Client: The target is a DUF1877 family protein from Streptomyces. Its site mixes aromatic and aliphatic side chains with many acidic ones, so a binder has to cover greasy patches without stranding the charges beside them.

The target sequence is: MSLYFHLRAVPPSALRNSANWLQRLFEDDWDTVRERMDRHREEVLDTTYLDQHALYGPAADVVLGGTSVPPFLLLTAAQVARVSTFLQATDFESLWQKARDDLLADYGGPDAEPELHALFAAAHRDLAAFYARTTEYGDAVVKCLLR

The starting minibinder, 94 residues long, is: SELSRAYKLLRAIRREAGPEDIGVVVVFKRVLRDRDLMRRFARAIRSGSVESILDFVREVVEQYGIRSLERIEEFIRRNFEEGGPLYDLFRRLR

Predicted structure:
């Protein structure tokens, strides 16, 4: 069973809503979700999201953290800005080189490297763009763990 | 709608894919973000056979130079054929 996160940029006031209200943020059809992803207002991360925790090391709590309201993690606008600052300052290729041997062992060995590198690099770029745009708008983030 | 059903199956595929299925993740990450690919995936679902899904995946693999075709085909057969975890969902959506 694989886990992935669905992230939505929201007005800060949205964080005060009930879990039932928050659940509805993640029930839109694909056309709506895709349109928001194109504008960096929503992001869908695959099973590699948790392994990006290992990639980011001690700072991973910044990227993966949030106030828990299961199945959600909530980030205030201030926390979002801190994530964006971290991602902008990150030297992804340096982190990749440190983590690559361990990640390749989990994902099918050296033959998988071009695809795995591309996937992790794209995930990093997508997260960076999402958090930068969200910071620009002064917004908060709701993450939903999807099974 | 046709695209809503394709999206539902796509989400189920992503839940079943593990670390050994990196090629599947790569294929369906591209489908998730590309309207033309999602429409083609929806048409493959409507055709109703596992072979239609395999043909679609082969096209994406060729288009993007993905190396893991054999593992991707194994994943599709394992999950979509009778006895697989996506068999019933696939039958309902086609």
């Amino acid at each position: 069973m694989s886990l992935y996160f669905h992230l939505r940029a929201v007005p800060p006031s949205a964080l005060r809503n009930s879990a039932n209200w928050l659940q509805r943020l993640f029930e839109d059809d694909w056309d709506t979700v895709r349109e928001r992803m194109d504008r960096h207002r929503e992001e869908v991360l695959d099973t590699t999201y948790l392994d990006q925790h290992a990639l980011y090391g001690p700072a991973a709590d910044v990227v993966l953290g949030g106030t828990s309201v299961p199945p959600f993690l909530l980030l205030t606008a201030a926390q979002v800005a801190r994530v964006s600052t971290f991602l902008q300052a990150t030297d992804f290729e340096s982190l990749w080189q440190k983590a690559r041997d361990d990640l390749l062992a989990d994902y099918g060995g050296p033959d998988a490297e071009p695809e795995l590198h591309a996937l992790f690099a794209a995930a990093h770029r997508d997260l960076a763009a999402f958090y930068a745009r969200t910071t620009e708008y002064g917004d908060a983030v709701v993450k939903c763990l999807l099974r | 709608s046709e695209l809503s059903r394709a999206y539902k199956l796509l989400r189920a595929i992503r839940r079943e894919a593990g670390p050994e299925d990196i090629g599947v993740v790569v294929v369906f990450k591209r489908v998730l973000r590309d309207r033309d690919l999602m429409r083609r995936f929806a048409r493959a679902i409507r055709s109703g056979s596992v072979e239609s899904i395999l043909d679609f995946v082969r096209e994406v693999v060729e288009q993007y130079g993905i190396r893991s075709l054999e593992r991707i085909e194994e994943f599709i057969r394992r999950n979509f054929e009778e006895g697989g975890p996506l068999y019933d969902l696939f039958r309902r959506l086609r």

How do the two fit together?

Consultant: Every structure and outcome here is a computed prediction, untested by experiment. I mark target residues as such; all others belong to the binder. L3 and Y7 in the first helix, with R35 and M38 in the third, gather around target W30. The second helix lays I22, V25 and L32 against largely nonpolar surface, while K29 and R33 pair with target acids.

Client: Take I22F, V26N, V31K and L32M, all in the second helix. I22 rests against target Y107, L116 and L119, and L32 against target M37 and V44. V31 grazes target W30, and V26 has no regular partner.

Consultant: Computed binding goes down sharply, and the candidate has no reliable placement. Reshaping two packing residues while making two other positions polar may disrupt the helix's fit. The starting design remains the incumbent, the best so far, on which each candidate is built.

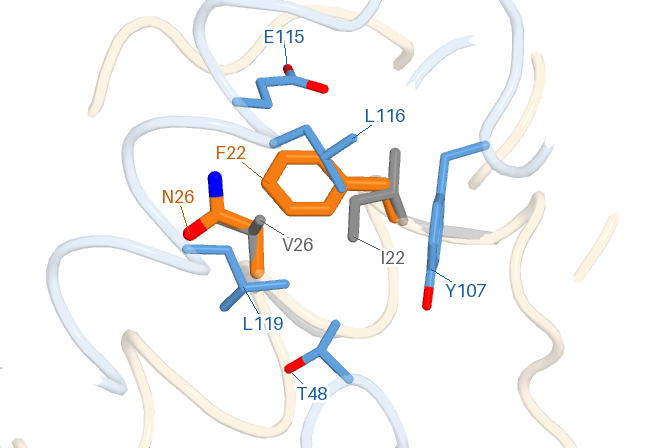
I22F and V26N overlaid on the earlier pose, with old side chains gray, new ones orange, and target residues including Y107 and L119 blue. Only one of the repeated predictions is pictured each time, with dashes for its possible hydrogen bonds; the text follows the consensus of the predictions, so the two can differ.

Client: What about E16Q, L32P and R33F? E16 makes no lasting contact. Besides packing, L32 hydrogen-bonds through its backbone to target W30, and R33 forms salt bridges with target E43 and D126.

Consultant: This scores far below the incumbent, with no dependable binding mode. Proline tends to break helices and phenylalanine cannot form salt bridges, so either could be responsible.

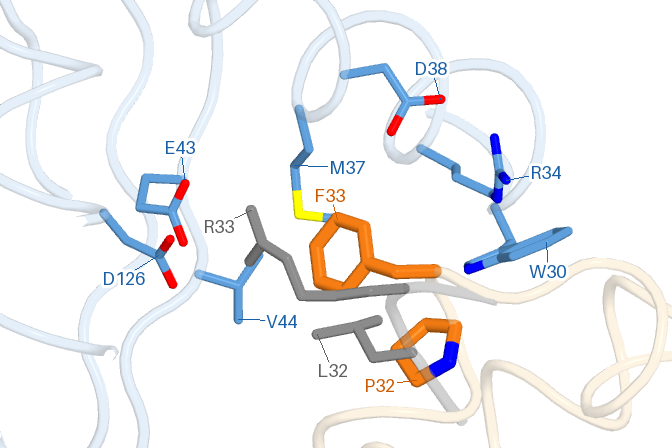
R33F and L32P overlaid on the earlier pose, near target M37, E43, V44 and D126.

Client: And Y7M, E16Q and R35Y? Y7 and R35 both lean on target W30, and R35 also pairs with target D31, close to the like charge of target R34.

Consultant: The set is predicted to be severely damaging. The binder's position becomes uncertain, plausibly because the cluster around the tryptophan changes shape and loses a charge pair.

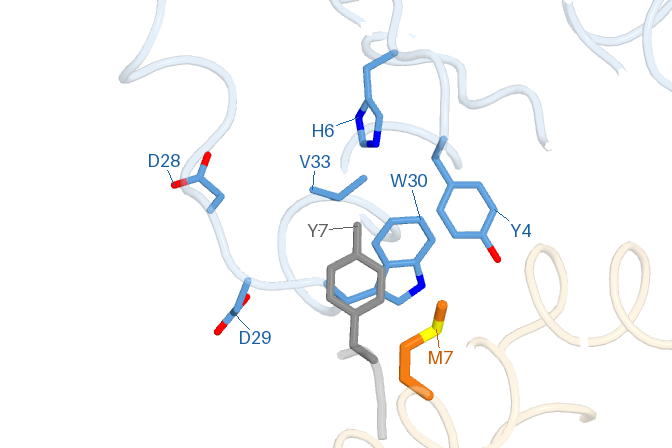
Y7M beside target W30 and V33.

Client: How do R14M, R15E and M38N fare? In the first helix, R14 brushes target Y4, D46 and their neighbours, and R15 hydrogen-bonds with target S2 and R147. M38 lies against target W30.

Consultant: Computed binding goes down, and no clear arrangement emerges. Removing two positive charges and adding a negative one probably suits this acidic target poorly, and asparagine offers the tryptophan less nonpolar surface.

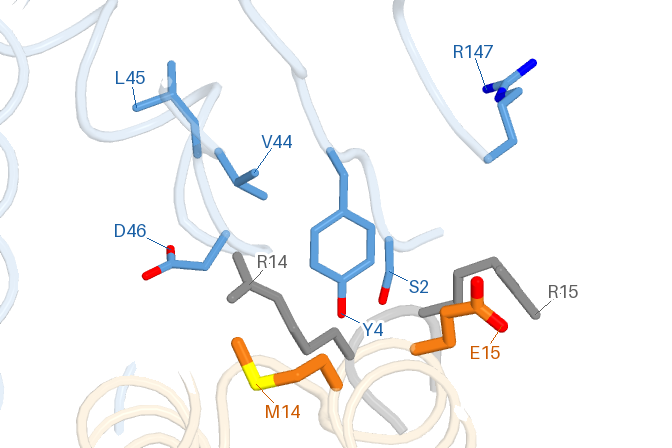
R14M and R15E near target S2, Y4, D46 and R147.

Client: Consider R15Q, K29R, R33Y and M38Q. K29 touches target L119 and shares target D126 with R33, while R15 meets target R147 and M38 meets target W30.

Consultant: The candidate scores far below the incumbent and cannot be placed with confidence. K29R conserves charge, so the other edits look more disruptive, though none is isolated.

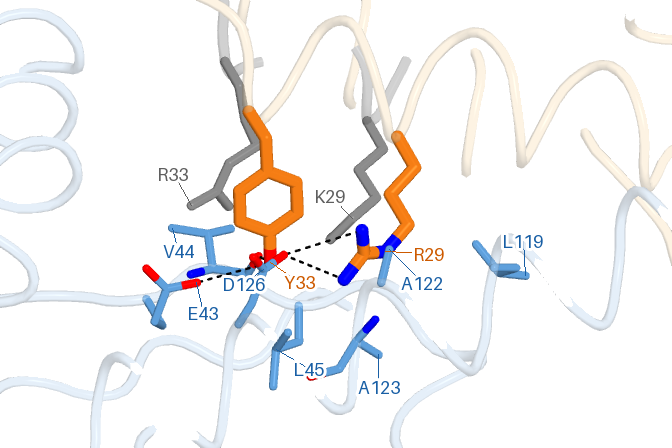
R33Y and K29R near target E43, L119 and D126.

Client: What happens with A17G, I22V, G23Y and L32A? A17, in a loop, bonds through its backbone to target S2. I22 and L32 cover the patches at target L116 and V44, and G23 has no stable contact.

Consultant: A large drop in computed binding follows, leaving the interface unresolved. Alanine may leave too little side chain at position 32, or tyrosine may crowd position 23.

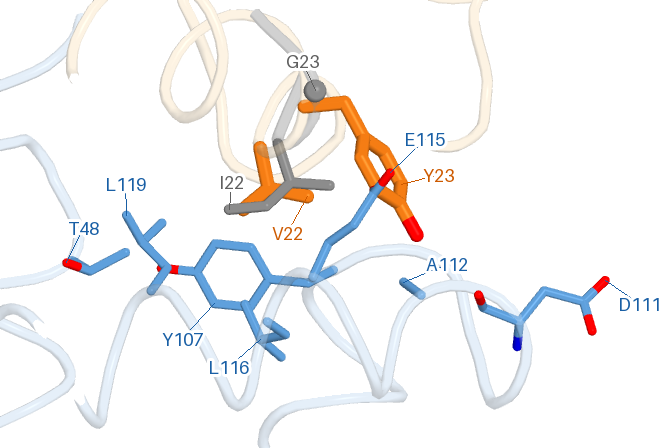
I22V and G23Y overlaid on the earlier pose, near target Y107, E115 and L116.

Client: Suppose the edits are G23A, L32Y and I53L. Of the old residues, only L32 engages the target, at its W30, M37 and V44; I53 is in the fourth helix.

Consultant: That scores below the incumbent. Y32 lies against target W30 and V44, but loses the backbone hydrogen bond and the contact with target M37. A23 skims target E115. The first helix also changes partners, with R14 gaining a bond to target T47 and R15 releasing target R147. The bulkier ring may be shifting the whole binder.

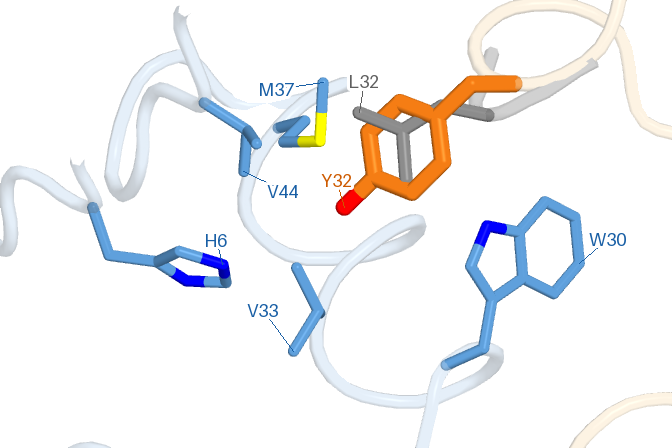
L32Y among target W30, M37 and V44.

Client: What of S4K, R14S, L32W and R67S? S4 lightly touches target D29, as R14 does target Y4. L32 sits on target M37 and V44, and the backbone of loop residue R67 bonds to target E115.

Consultant: Together they are predicted to be very damaging, with no trustworthy pose. Tryptophan may be too large for the leucine's place, although the loss of two arginines could also matter.

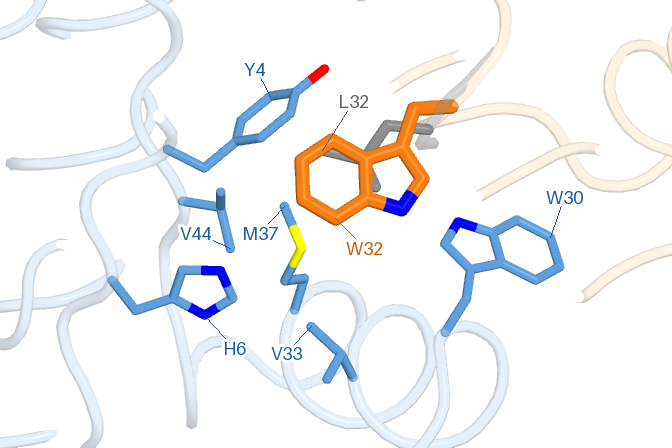
L32W near target W30, V33, M37 and V44.

Client: And A17G with D34A? Both are loop positions: A17 has its backbone bond to target S2, and D34 just reaches target W30.

Consultant: Computed binding goes down. Both contacts survive, so they do not explain the result. Glycine might make the loop more flexible and costlier to hold in place.

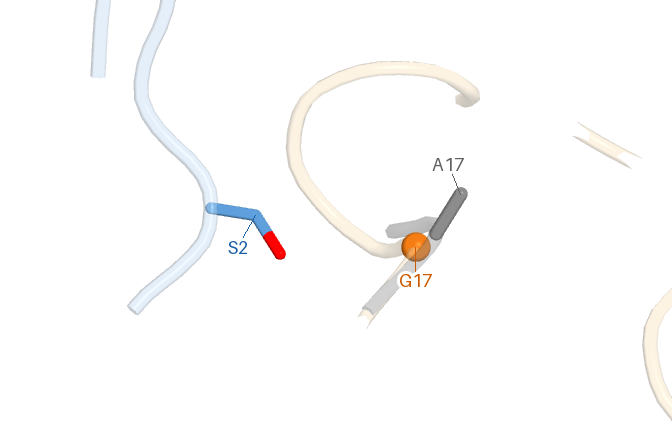
A17G beside target S2.

Client: How about R11E and I22P? R11, in the first helix, has no consistent partner, whereas I22 nestles among target Y107, L116 and L119.

Consultant: This pair scores far below the incumbent, and its docking is uncertain. Proline may distort the start of the second helix or cover the patch badly, and glutamate adds negative charge against an acidic target.

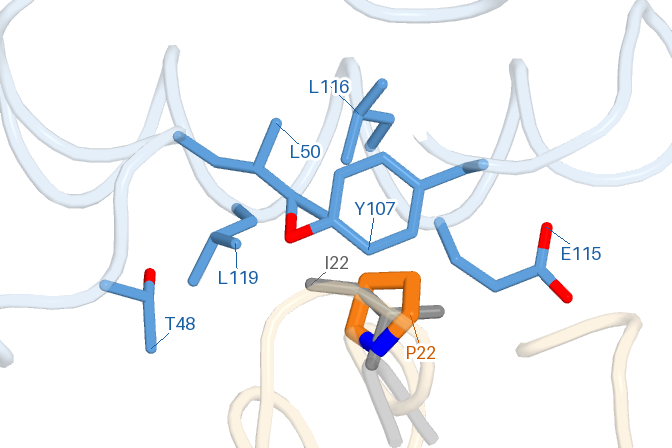
I22P near target Y107, L116 and L119.

Client: Take Y7F, R11V, R14K and D34Y. Y7 presses on target W30, which D34 only grazes. R14 has light contacts around target Y4, and R11 has none that persist.

Consultant: Computed binding goes down steeply, with no credible interface to inspect. Even the conservative edits remove hydrogen-bonding groups, a hydroxyl and a guanidinium, but their effects cannot be separated from the rest.

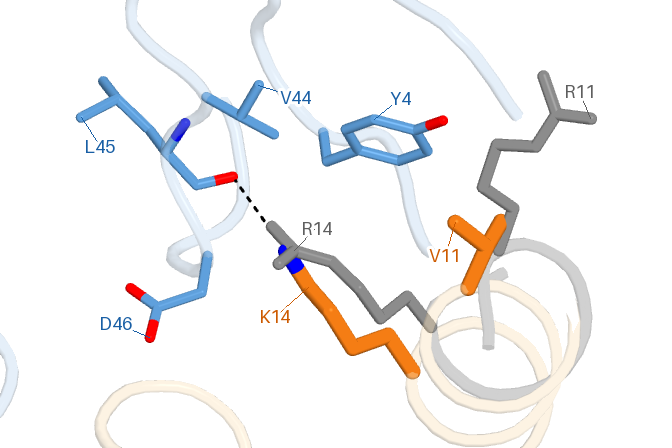
R14K and R11V near target Y4, V44, L45 and D46.

Client: What do L3M, R14K and R67L do? L3 contacts target W30, R14 skirts target V44 through D46, and R67 has its backbone bond to target E115.

Consultant: They are predicted to be highly damaging, and the pose is again in doubt. Every candidate replacing R14 so far has lost ground, suggesting that it matters more than its faint contacts imply, though it never changes alone.

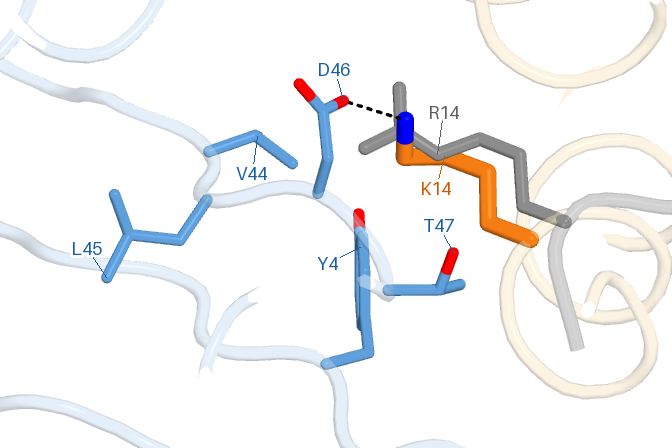
R14K beside target Y4, L45 and D46.

Client: And S4A, P19L and R35Q? S4 is at the edge of target D29, loop residue P19 rests on target D106 and Y107, and R35 engages target W30 and D31.

Consultant: The candidate scores far below the incumbent, without a settled orientation. Losing proline's rigidity ahead of the second helix, or arginine's salt bridge, could account for it.

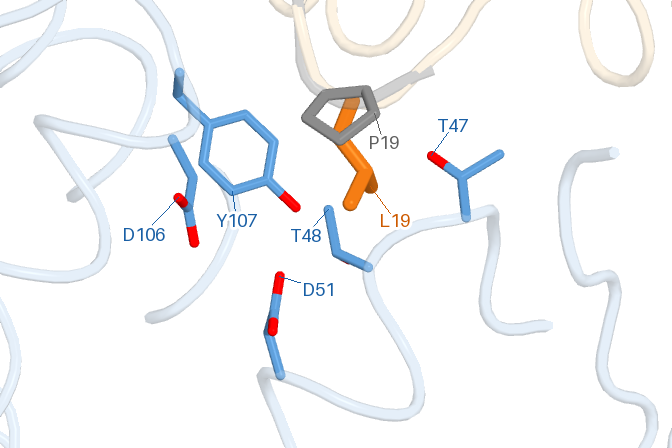
P19L near target D106 and Y107.

Client: Consider E20K in that loop and V26L in the second helix. Neither old residue keeps a contact with the target.

Consultant: Computed binding goes up, and this becomes the incumbent. L26 now reaches target E115 and packs against it, while K20 brushes target D106. The longer leucine probably extends the interface, and swapping an acid for a base may suit the acidic surroundings. Either could supply the gain.

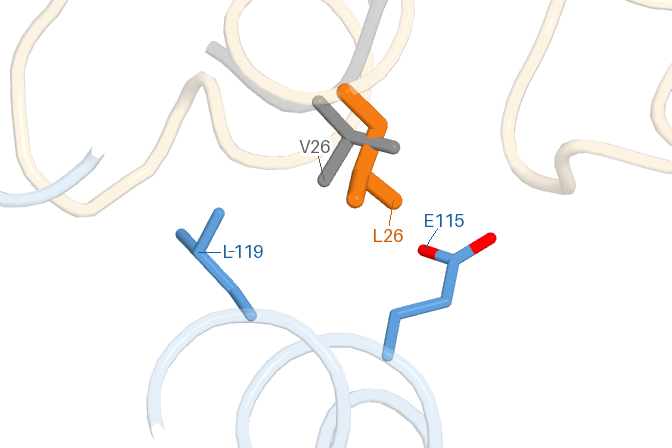
V26L beside target E115 and L119.

Client: With those carried forward, what about I22V, K29R and R40K? I22 now contacts target Y107, E115, L116 and L119. K29 lies on target L119 and pairs with target D46. R40, in the third helix, lacks a steady partner.

Consultant: The combination is predicted to be advantageous, and all three edits are kept. V22 retains its partners except target L119, and R29 bridges to target D126 instead. S68 gains hydrogen bonds to target E115 as R67 stops packing there. I22V and K29R both appear in earlier losing candidates, so those losses probably reflect the accompanying edits or the different background.

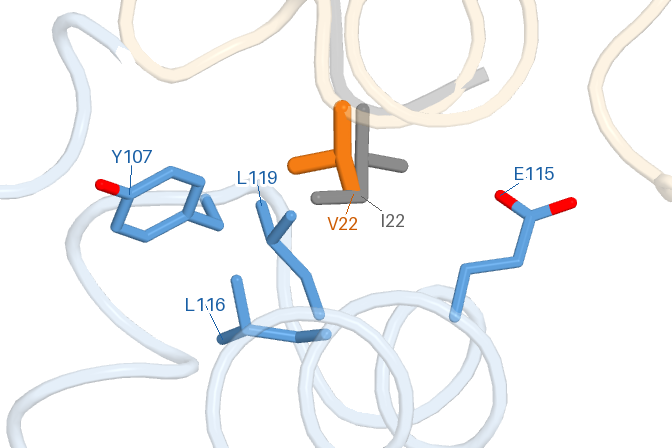
I22V among target Y107, E115, L116 and L119.

Client: How do S4N, V25L, R30Y and R33K fare on that design? S4 grazes target D29, V25 covers target D46 and L119, and R30 has no regular contact. R33 touches target M37 and bridges to target E43 and D126.

Consultant: This scores above the incumbent and replaces it. N4 settles against target D29 and hydrogen-bonds to the backbone of target W30. L25 keeps target L119, and Y30 finds no lasting partner. K33 preserves both salt bridges and adds a backbone bond to target R34. Elsewhere, R35 switches from target D31 to target D38, and L32 loses its bond to target W30. New hydrogen bonds alongside conserved charge pairs may explain the gain.

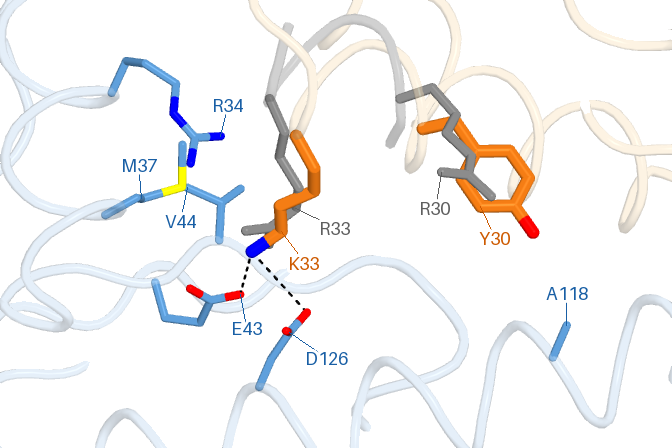
R33K and R30Y near target R34, E43 and D126.

Client: What about N4F, K20E and I66F? N4 has those contacts with target D29 and W30, K20 lightly touches target Y107, and loop residue I66 lies against target E115.

Consultant: Computed binding goes down, so the incumbent stays. F4 still meets target D29 but lacks the hydrogen bond, and E20 has no stable contact. F66 remains on target E115, yet S68 loses its bonds there, while L32 regains its bond to target W30. The lost polar contacts and restored negative charge are plausible causes.

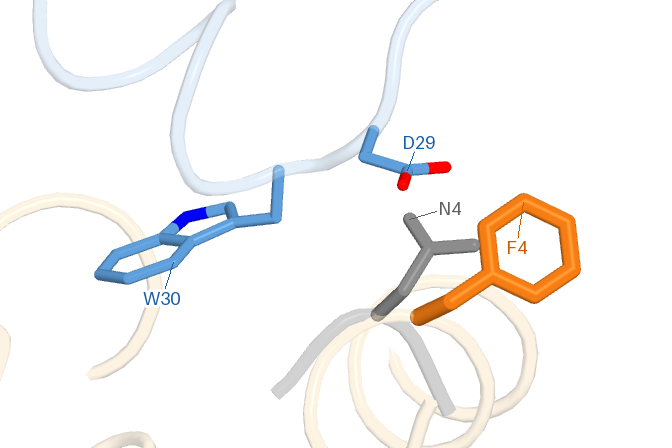
N4F beside target D29 and W30.

Client: Which design is best overall?

Consultant: The one carrying S4N, E20K, I22V, V25L, V26L, K29R, R30Y, R33K and R40K. It scores far above the start, and its interface is predicted with confidence.

Its sequence is: SELNRAYKLLRAIRREAGPKDVGVLLVFRYVLKDRDLMRKFARAIRSGSVESILDFVREVVEQYGIRSLERIEEFIRRNFEEGGPLYDLFRRLR

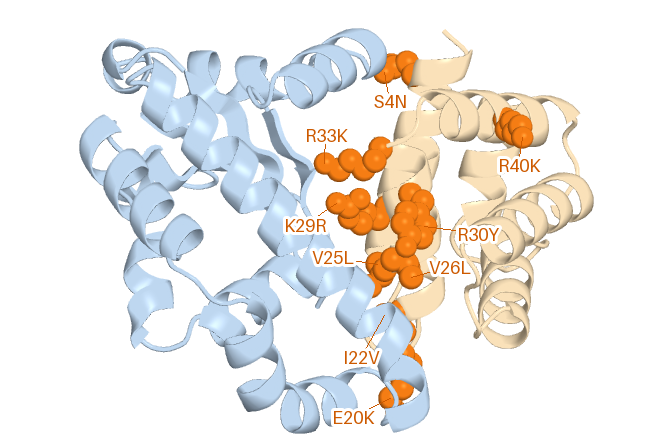
The whole final complex, with the target pale blue, the binder pale orange, and side chains that differ from the start as orange spheres.

Client: So what does this target want from a binder?

Consultant: The predictions favor medium-sized aliphatic side chains along the second helix: V22, L25 and L26 over the patch formed by target Y107, E115, L116 and L119, and L32 on target M37 and V44. They favor positive charge at 29 and 33, facing target D126 and E43, and possibly at 20.

Target W30 is best left surrounded by L3, Y7, R35 and M38, with a small hydrogen-bonding residue at 4. R14 and R15 hold the region around target Y4 and R147, P19 meets target Y107, and the loop from I66 to S68 engages target E115.

The predictions disfavor proline in the second helix, aromatic or very small residues at 32, new acids, and neutral replacements for the interface arginines. Since the edits always come in groups, each preference at a single position remains an inference.